Side-chain swaps in a minibinder for a DUF4367 protein

The target is a DUF4367 domain-containing protein from Compostibacillus humi, possibly just one domain of it: MDKAKEIFQDETPVNVNYEAEDFSLYVPKRFDINSADEHNVILQDGDQKYIVFYNELEDSRSKLHYNEAKTIGTLAFEAFEDEGKFGYIRIMPDEGEGYEIQVGIGGVKITTLTKKGNMEKDAEEMMNIAKSIVANS

The starting design is an 80-residue minibinder: QDEFEEFIKIFEEFLKLFKRAIEKNINKDEVRTAYPYAQFFFRQFARNAIKGDDVSEYIYILKEINEVYEELAKVLKELE

Predicted structure:
């Protein structure tokens, strides 16, 4: 939680390095592109996949994904806001021993399934990816 | 094999009917009821896609979910 907030608040730009059809994003060096279309990019780090979803009709202050994310049974659910963007993180139990992490900023939503030991690193990287996303004009 | 593929077929039909309903005549209460169903389907898809071997042939479902969310958001803004 605290790492996700620190990354959200960090004003240092995250430079894009991959151009999908309708948007561009930062992809960490460890990650590969599994697939992409006009609204989605599926990233993968070994066997772990991250679903990146971008709704370009929603600006960076949109609460649409945050309002969708409200549900019972969350382990952690925290919103972040500054003058230019609205973000959040949600952690849910996954089936078995895993956890689901969802991070969002405005029209961006990134989801993964992970283990407890990786949650902080995943949240940090997912927030960095979410911050980087810009529409291809 | 077959649970995920069958889920996808059912979800596709639901999305088609739901988009038509939104376009024709939907009110604020129906929109508030519909968001949980869209959220449920997204979570089920994401769990299966993340755990699956190859999700590229099903990525179009995420596009369909996005279209539903966009339509729901438009209706809420018009009713506000």
């Amino acid at each position: 939680m605290d790492k996700a907030k620190e990354i959200f608040q960090d004003e240092t730009p995250v430079n894009v390095n991959y151009e999908a059809e309708d948007f561009s994003l930062y992809v960490p060096k460890r990650f590969d592109i599994n697939s992409a279309d006009e609204h989605n990019v599926i990233l993968q780090d070994g066997d772990q996949k991250y679903i990146v979803f971008y709704n370009e009709l929603e600006d960076s202050r949109s609460k649409l994904h945050y309002n969708e994310a409200k549900t019972i049974g969350t382990l952690a659910f925290e919103a972040f806001e500054d003058e230019g963007k609205f973000g959040y993180i949600r952690i849910m139990p996954d089936e078995g021993e895993g956890y689901e992490i969802q991070v969002g900023i405005g029209g961006v939503k990134i989801t993964t399934l992970t283990k407890k030991g990786n949650m902080e690193k995943d949240a940090e990287e997912m927030m960095n990816i979410a911050k980087s996303i810009v529409a291809n004009s | 094999q077959d649970e995920f593929e069958e889920f996808i077929k059912i979800f596709e039909e639901f999305l088609k009917l739901f988009k038509r309903a939104i376009e024709k005549n939907i009110n604020k209460d129906e929109v508030r009821t519909a968001y949980p169903y869209a959220q449920f389907f997204f979570r089920q898809f994401a769990r299966n896609a993340i755990k699956g071997d190859d999700v590229s042939e099903y990525i179009y479902i995420l596009k369909e979910i996005n279209e539903v969310y966009e339509e729901l958001a438009k209706v809420l803004k018009e009713l506000e």

The site is a stretch of target strands bordered by loops and a helix. The strands present hydrophobic I42, I51, F53 and L113 alongside K49, T111 and the acids D94, E95 and E100. The loops contribute D37, E38, H39 and N55 through E58, and the helix adds L64, H65 and E68.

All structures and binding effects here are predictions from modelled interfaces, and none is measured. Each candidate is made from the best design so far and compared with it. Swaps are always in the binder, and target residues are marked as such. The starting design has no reliably modelled position on the target.

1. Y35W+F42V+I59K+E70D is predicted to weaken binding. The first two swaps are in the binder's helix 2 and the others in helix 3. Neither this candidate nor the start settles into a trustworthy pose, so there are no contacts to explain the difference. The starting design stays.

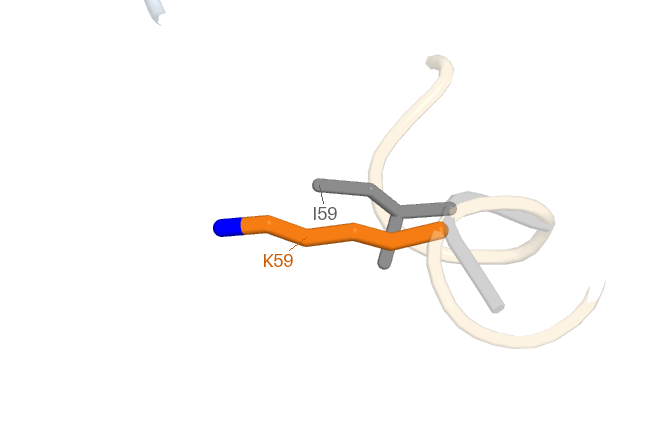
The I59K swap, with the old binder laid onto the new pose and no target residue near enough to draw; in close-ups the old side chain is gray, the new one orange and target residues blue. Only one of the repeated predictions is pictured each time, with dashes for its possible hydrogen bonds; the text follows the consensus of the predictions, so the two can differ.

2. Q39N+G52A+I59F+N66T is predicted to strengthen binding greatly, and a well-defined pose appears. In helix 2, N39 hydrogen-bonds to target K109 and the backbone of target E68, while A52, in the following loop, makes a backbone hydrogen bond to target K49. In helix 3, F59 lies against target S35, A36, D37, N40 and I42, and T66 packs on target H39 and F53 while hydrogen-bonding to target N40. A broad ring suits a spread-out patch, and threonine offers both a methyl and a hydroxyl to a mixed one. The credit cannot be divided among the swaps, and all four are carried forward.

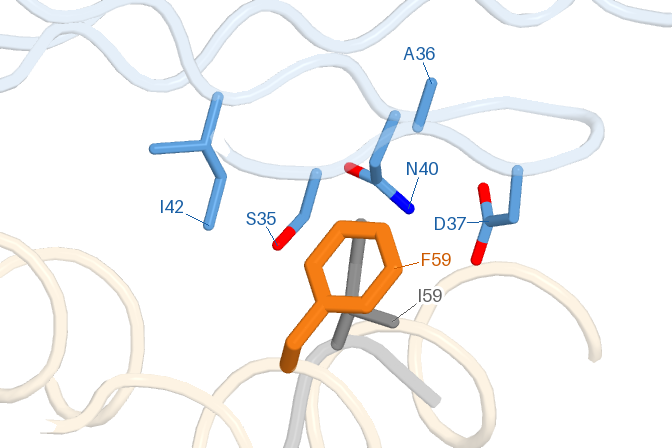
I59F beside target S35, A36, D37, N40 and I42.

3. F42L alone is predicted to weaken binding. In helix 2, F42 rests on target F53 and K109, whereas leucine keeps only target F53. Binder Y69 also loses its hydrogen bond to target K109, although it gains packing on target H65. The larger, flat ring probably fills this space better than a branched chain does, and F42 stays.

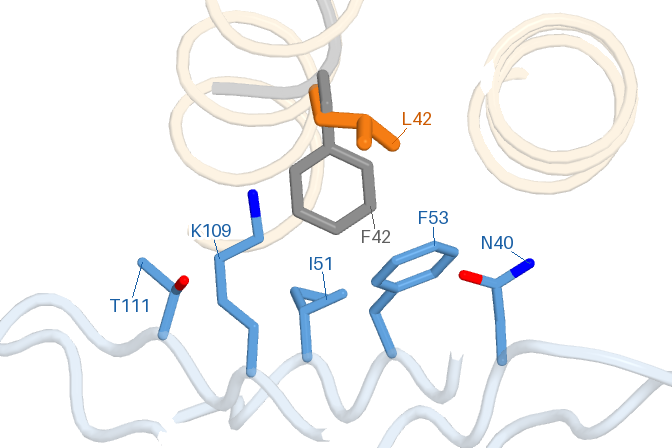
F42L with target N40, I51, F53, K109 and T111.

4. For I50F+F59H+L62F+E70L, the prediction is weaker binding. F50 covers the same target strand residues as I50 and adds a backbone hydrogen bond to target K49, while F62 and L70 turn glancing contacts into packing. H59, however, trades packing on target N40 and I42 for hydrogen bonds to target S35 and D37, and binder F42 shifts off target F53. Lost hydrophobic cover may outweigh the new bonds, but no swap is tested alone. None is kept.

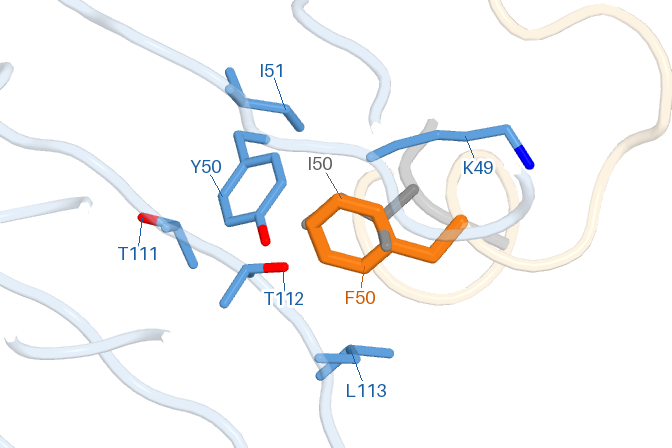
I50F with target K49, Y50, I51, T111, T112 and L113.

5. R43Y+I50D+L62I+T66I is predicted to weaken binding greatly, and the pose becomes unreliable. Beforehand, R43 forms a salt bridge with target E100, I50 sits against target K49, I51 and T111 through L113, and T66 hydrogen-bonds to target N40. Aspartate at 50 would put a charge on a largely nonpolar patch, where shedding water is costly. That is a plausible cause, though removing the arginine charge and threonine hydroxyl could matter too. The candidate is dropped.

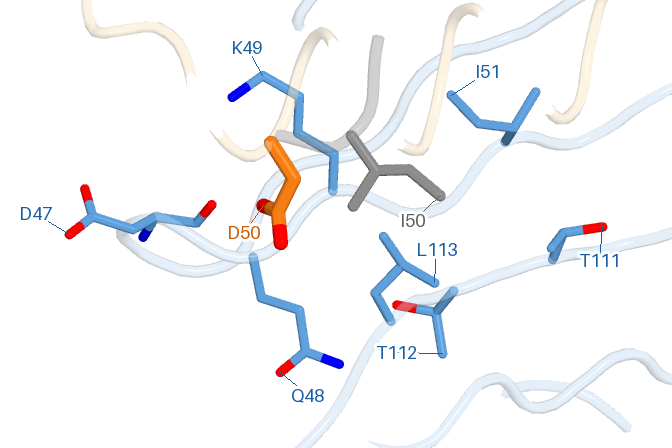
I50D with target D47, Q48, K49, I51 and T111 through L113.

6. With A49M, binding is predicted to weaken. A49, late in helix 2, only grazes target K49 and I51. Methionine packs on target I42 and I51, but binder A46 loses its hold on target I51. The longer chain may displace its neighbour, so a new contact need not be a net gain. Alanine remains.

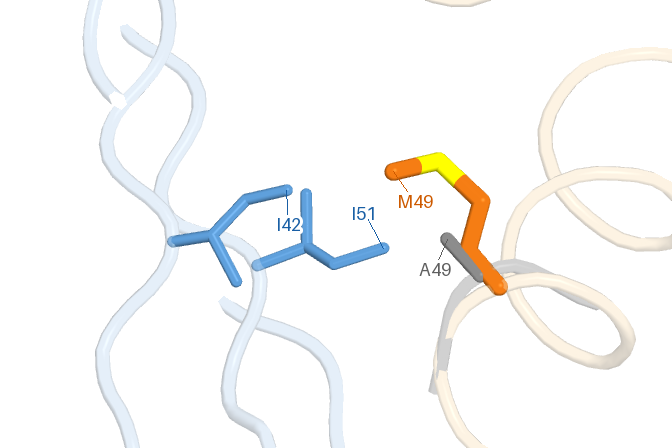
A49M next to target I42 and I51.

7. F42L+E70N is predicted to weaken binding. Leucine now leaves target F53 and merely brushes target K109, and asparagine at 70 is as loosely engaged as the glutamate it replaces. Binder Y35 and Y69 gain hydrogen bonds to target E68, while binder N39 loses its bond to target K109. The result agrees with F42L alone and says little about E70N. Both are discarded.

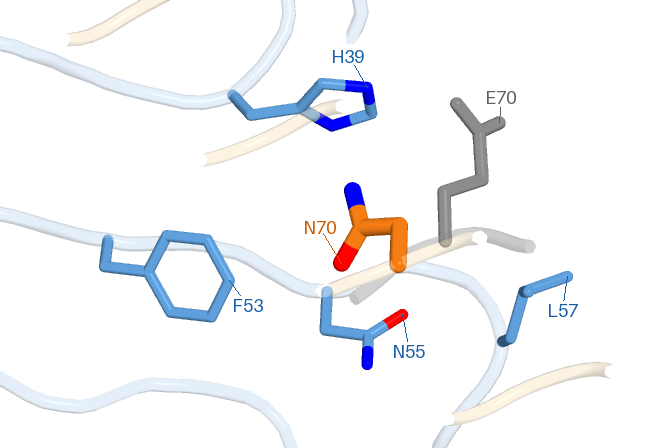
E70N near target H39, F53, N55 and L57.

8. Weaker binding is also predicted for A46F+A49Y. Tyrosine at 49 packs on target I51, but phenylalanine at 46 makes less contact with that residue than alanine did. Binder F42 also comes off target F53. Two rings one helical turn apart may be too bulky to let helix 2 lie close to the strands. The best design so far is unchanged.

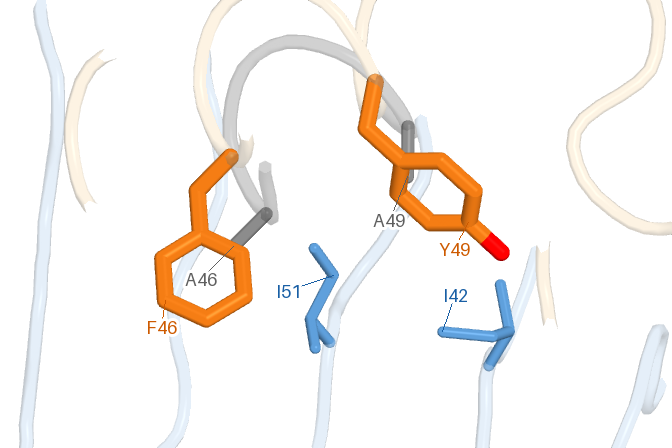
A46F+A49Y beside target I42 and I51.

9. A46I+E70L is predicted to strengthen binding. I46 keeps alanine's contact with target I51 and extends to target T111. Where E70 only skims the surface, L70 packs on target H39, F53, N55 and L57. Binder L62 also settles onto target N40 and I42, and binder Y35 exchanges packing for a hydrogen bond to target E68. Medium-sized hydrophobic chains seem to fill both spaces without crowding. E70L also appears in unsuccessful candidate 4, so the evidence supports this pair rather than either swap alone. Both are carried forward.

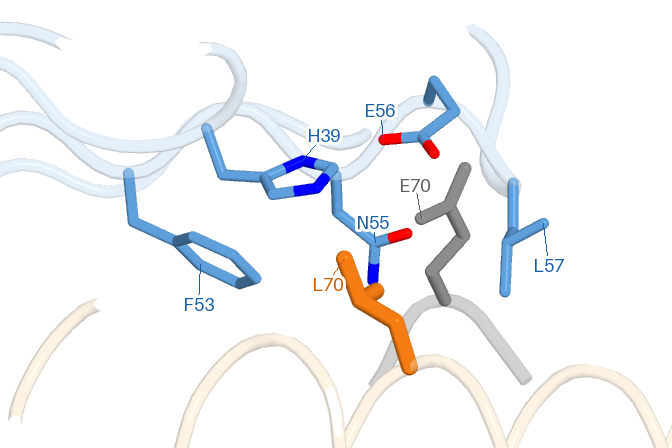
E70L with target H39, F53, N55, E56 and L57.

10. N39H+R47K leaves predicted binding about the same. Histidine packs on target E68, which N39 at this stage hardly reaches. In helix 2, R47 has salt bridges to target D94 and E100, and the shorter lysine gives these up for light contact with target E100 and L113. The changes may offset each other, or both may be minor. Neither is adopted.

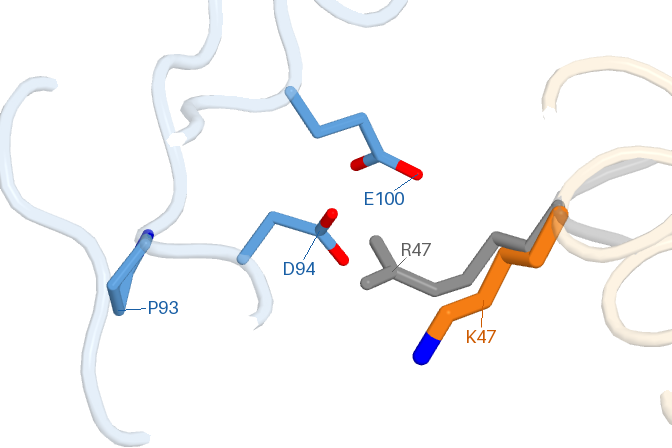
R47K near target P93, D94 and E100.

11. Y35G is predicted to weaken binding. The tyrosine, in helix 2, hydrogen-bonds to target E68, and glycine makes no lasting contact. Farther along the helix, binder F42 leaves target F53 and binder I50 leaves target I51, although other packing appears. The tyrosine may help position the helix, and glycine's flexibility may also destabilize it. Y35 stays.

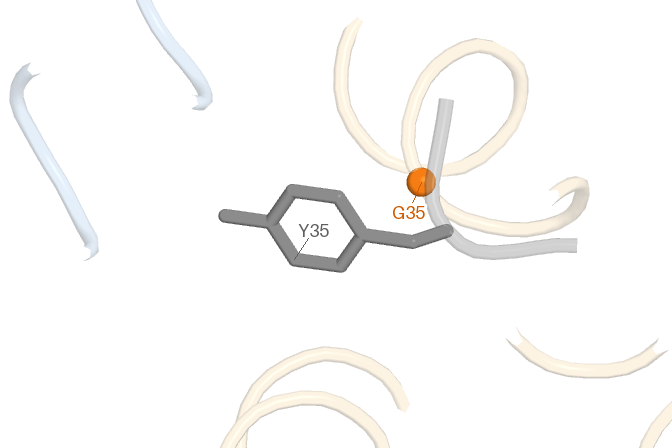
Y35G, with the old binder laid onto the new pose and no target residue close enough to show.

12. For A49F+K51R+A52V+K63D, little change in binding is predicted. F49 gains packing on target I42 and I51, as binder V55 and L62 lose target I42. R51 preserves lysine's salt bridges to target D94 and E95, and V52 preserves the backbone hydrogen bond to target K49. In helix 3, D63 replaces a salt bridge to target E38 with a negative charge close to target D37 and E38. That ought to be unfavorable, so the tie may conceal opposing effects. The swaps are not kept.

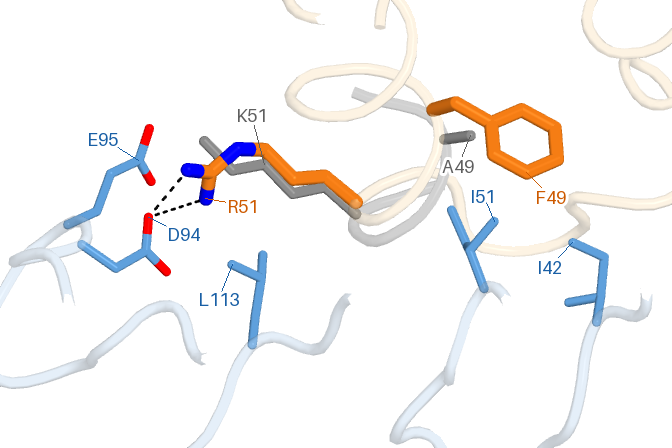
K51R and A49F with target I42, I51, D94, E95 and L113.

13. I50L on its own is predicted to strengthen binding. Leucine retains isoleucine's packing on target I51, T111, T112 and L113, and adds both packing and a backbone hydrogen bond with target K49. Binder K74 also comes to rest on target L57. The two side chains are the same size, but leucine branches farther from the backbone, which may let the end of helix 2 seat better. L50 is carried forward.

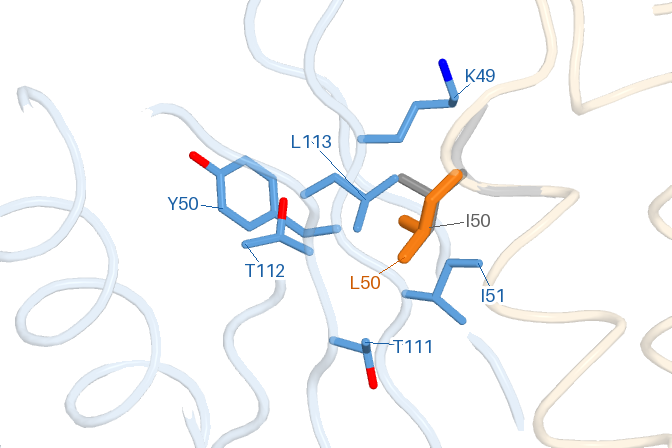
I50L against target K49, Y50, I51 and T111 through L113.

14. A49I+A73N is predicted to weaken binding. Neither larger residue gains a firm contact: I49 skims target I42, K49 and I51, and N73, in helix 3, skims target L57, E58 and L64. Meanwhile binder L62 loses target I42 and binder L70 loses target F53. The added bulk may disturb existing packing, and both alanines remain.

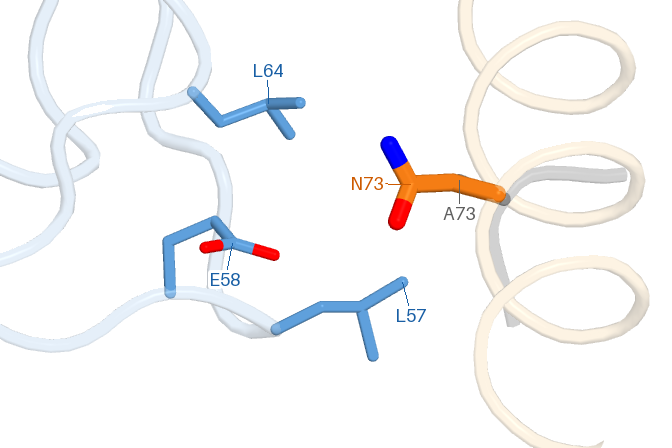
A73N near target L57, E58 and L64.

15. R32Q+R47K makes no clear difference to predicted binding. Position 32, in helix 2, has no persistent target contact with either side chain. K47 again gives up the salt bridge to target E100, which suggests that this bridge is dispensable. The best design so far stands.

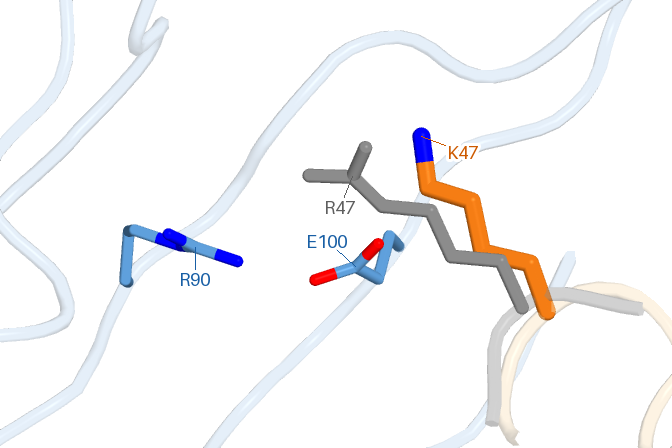
R47K with target R90 and E100.

16. R47K+E71G is predicted to strengthen binding. Once more, lysine replaces the salt bridge with light contact on target E100 and L113. Position 71, in helix 3, stays clear of the target as either glutamate or glycine. The contacts do not explain the gain. The other candidates containing R47K are ties, which hints at a role for E71G, but it is never tested alone. Both swaps are kept.

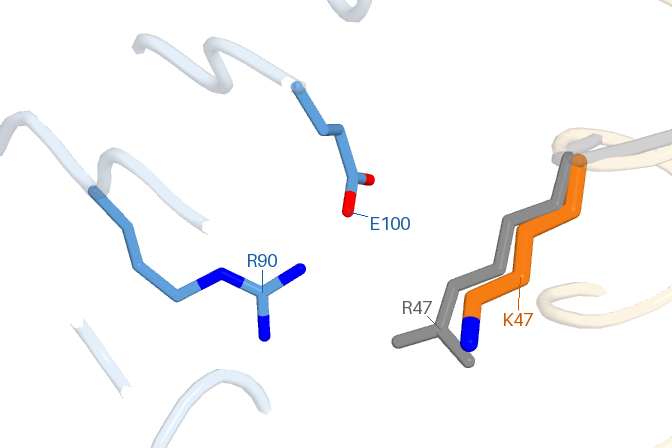
R47K beside target R90 and E100.

Candidate 16 is the best design overall. It carries Q39N+A46I+R47K+I50L+G52A+I59F+N66T+E70L+E71G, has a confidently modelled interface, and is predicted to bind far more strongly than the start.

Its sequence is: QDEFEEFIKIFEEFLKLFKRAIEKNINKDEVRTAYPYANFFFRQFIKNALKADDVSEYFYILKEITEVYLGLAKVLKELE

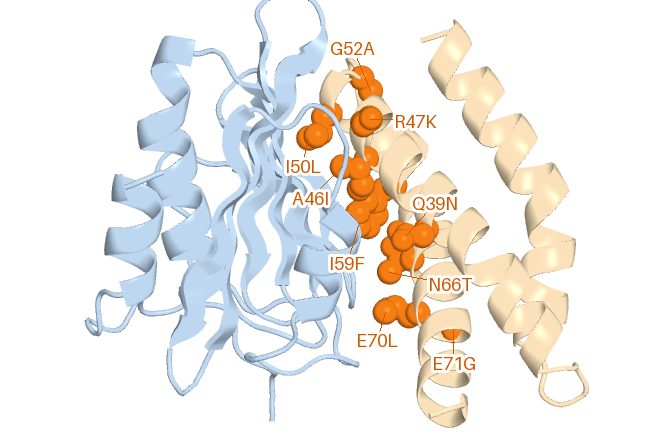
The whole final complex, with the target pale blue, the binder pale orange and side chains that differ from the start as orange spheres.

For this target, the predictions favor well-fitted hydrophobic side chains along binder helices 2 and 3. Helix 2 does best with a ring at 42 against target F53, isoleucine at 46 over target I51 and T111, and leucine at 50 across target K49, I51 and T111 through L113. In helix 3, the favored arrangement puts F59 on the patch from target S35 to I42, with V55 and L62 also on target I42. T66 supplies packing and a hydrogen bond to target N40, while Y69 and L70 meet target F53. Of these positions, only 42 and 50 are tested by single swaps.

Polar groups complete the modelled interface. Binder Y35, N39 and Y69 hydrogen-bond to target E68, and the backbone at 50 and 52 bonds to target K49. Binder lysines 51, 63 and 77 pair with target D94 and E95, E38, and E58 respectively, although the tie in candidate 12 leaves the value of K63 uncertain.

The predictions argue against leucine at 42 and glycine at 35, and they show no benefit from enlarging A49. Less certainly, because the swaps come in groups, they disfavor a charge at 50, a ring at 46 and a polar residue at 59. Extra bulk seems to help only where neighbouring side chains can keep their own packing.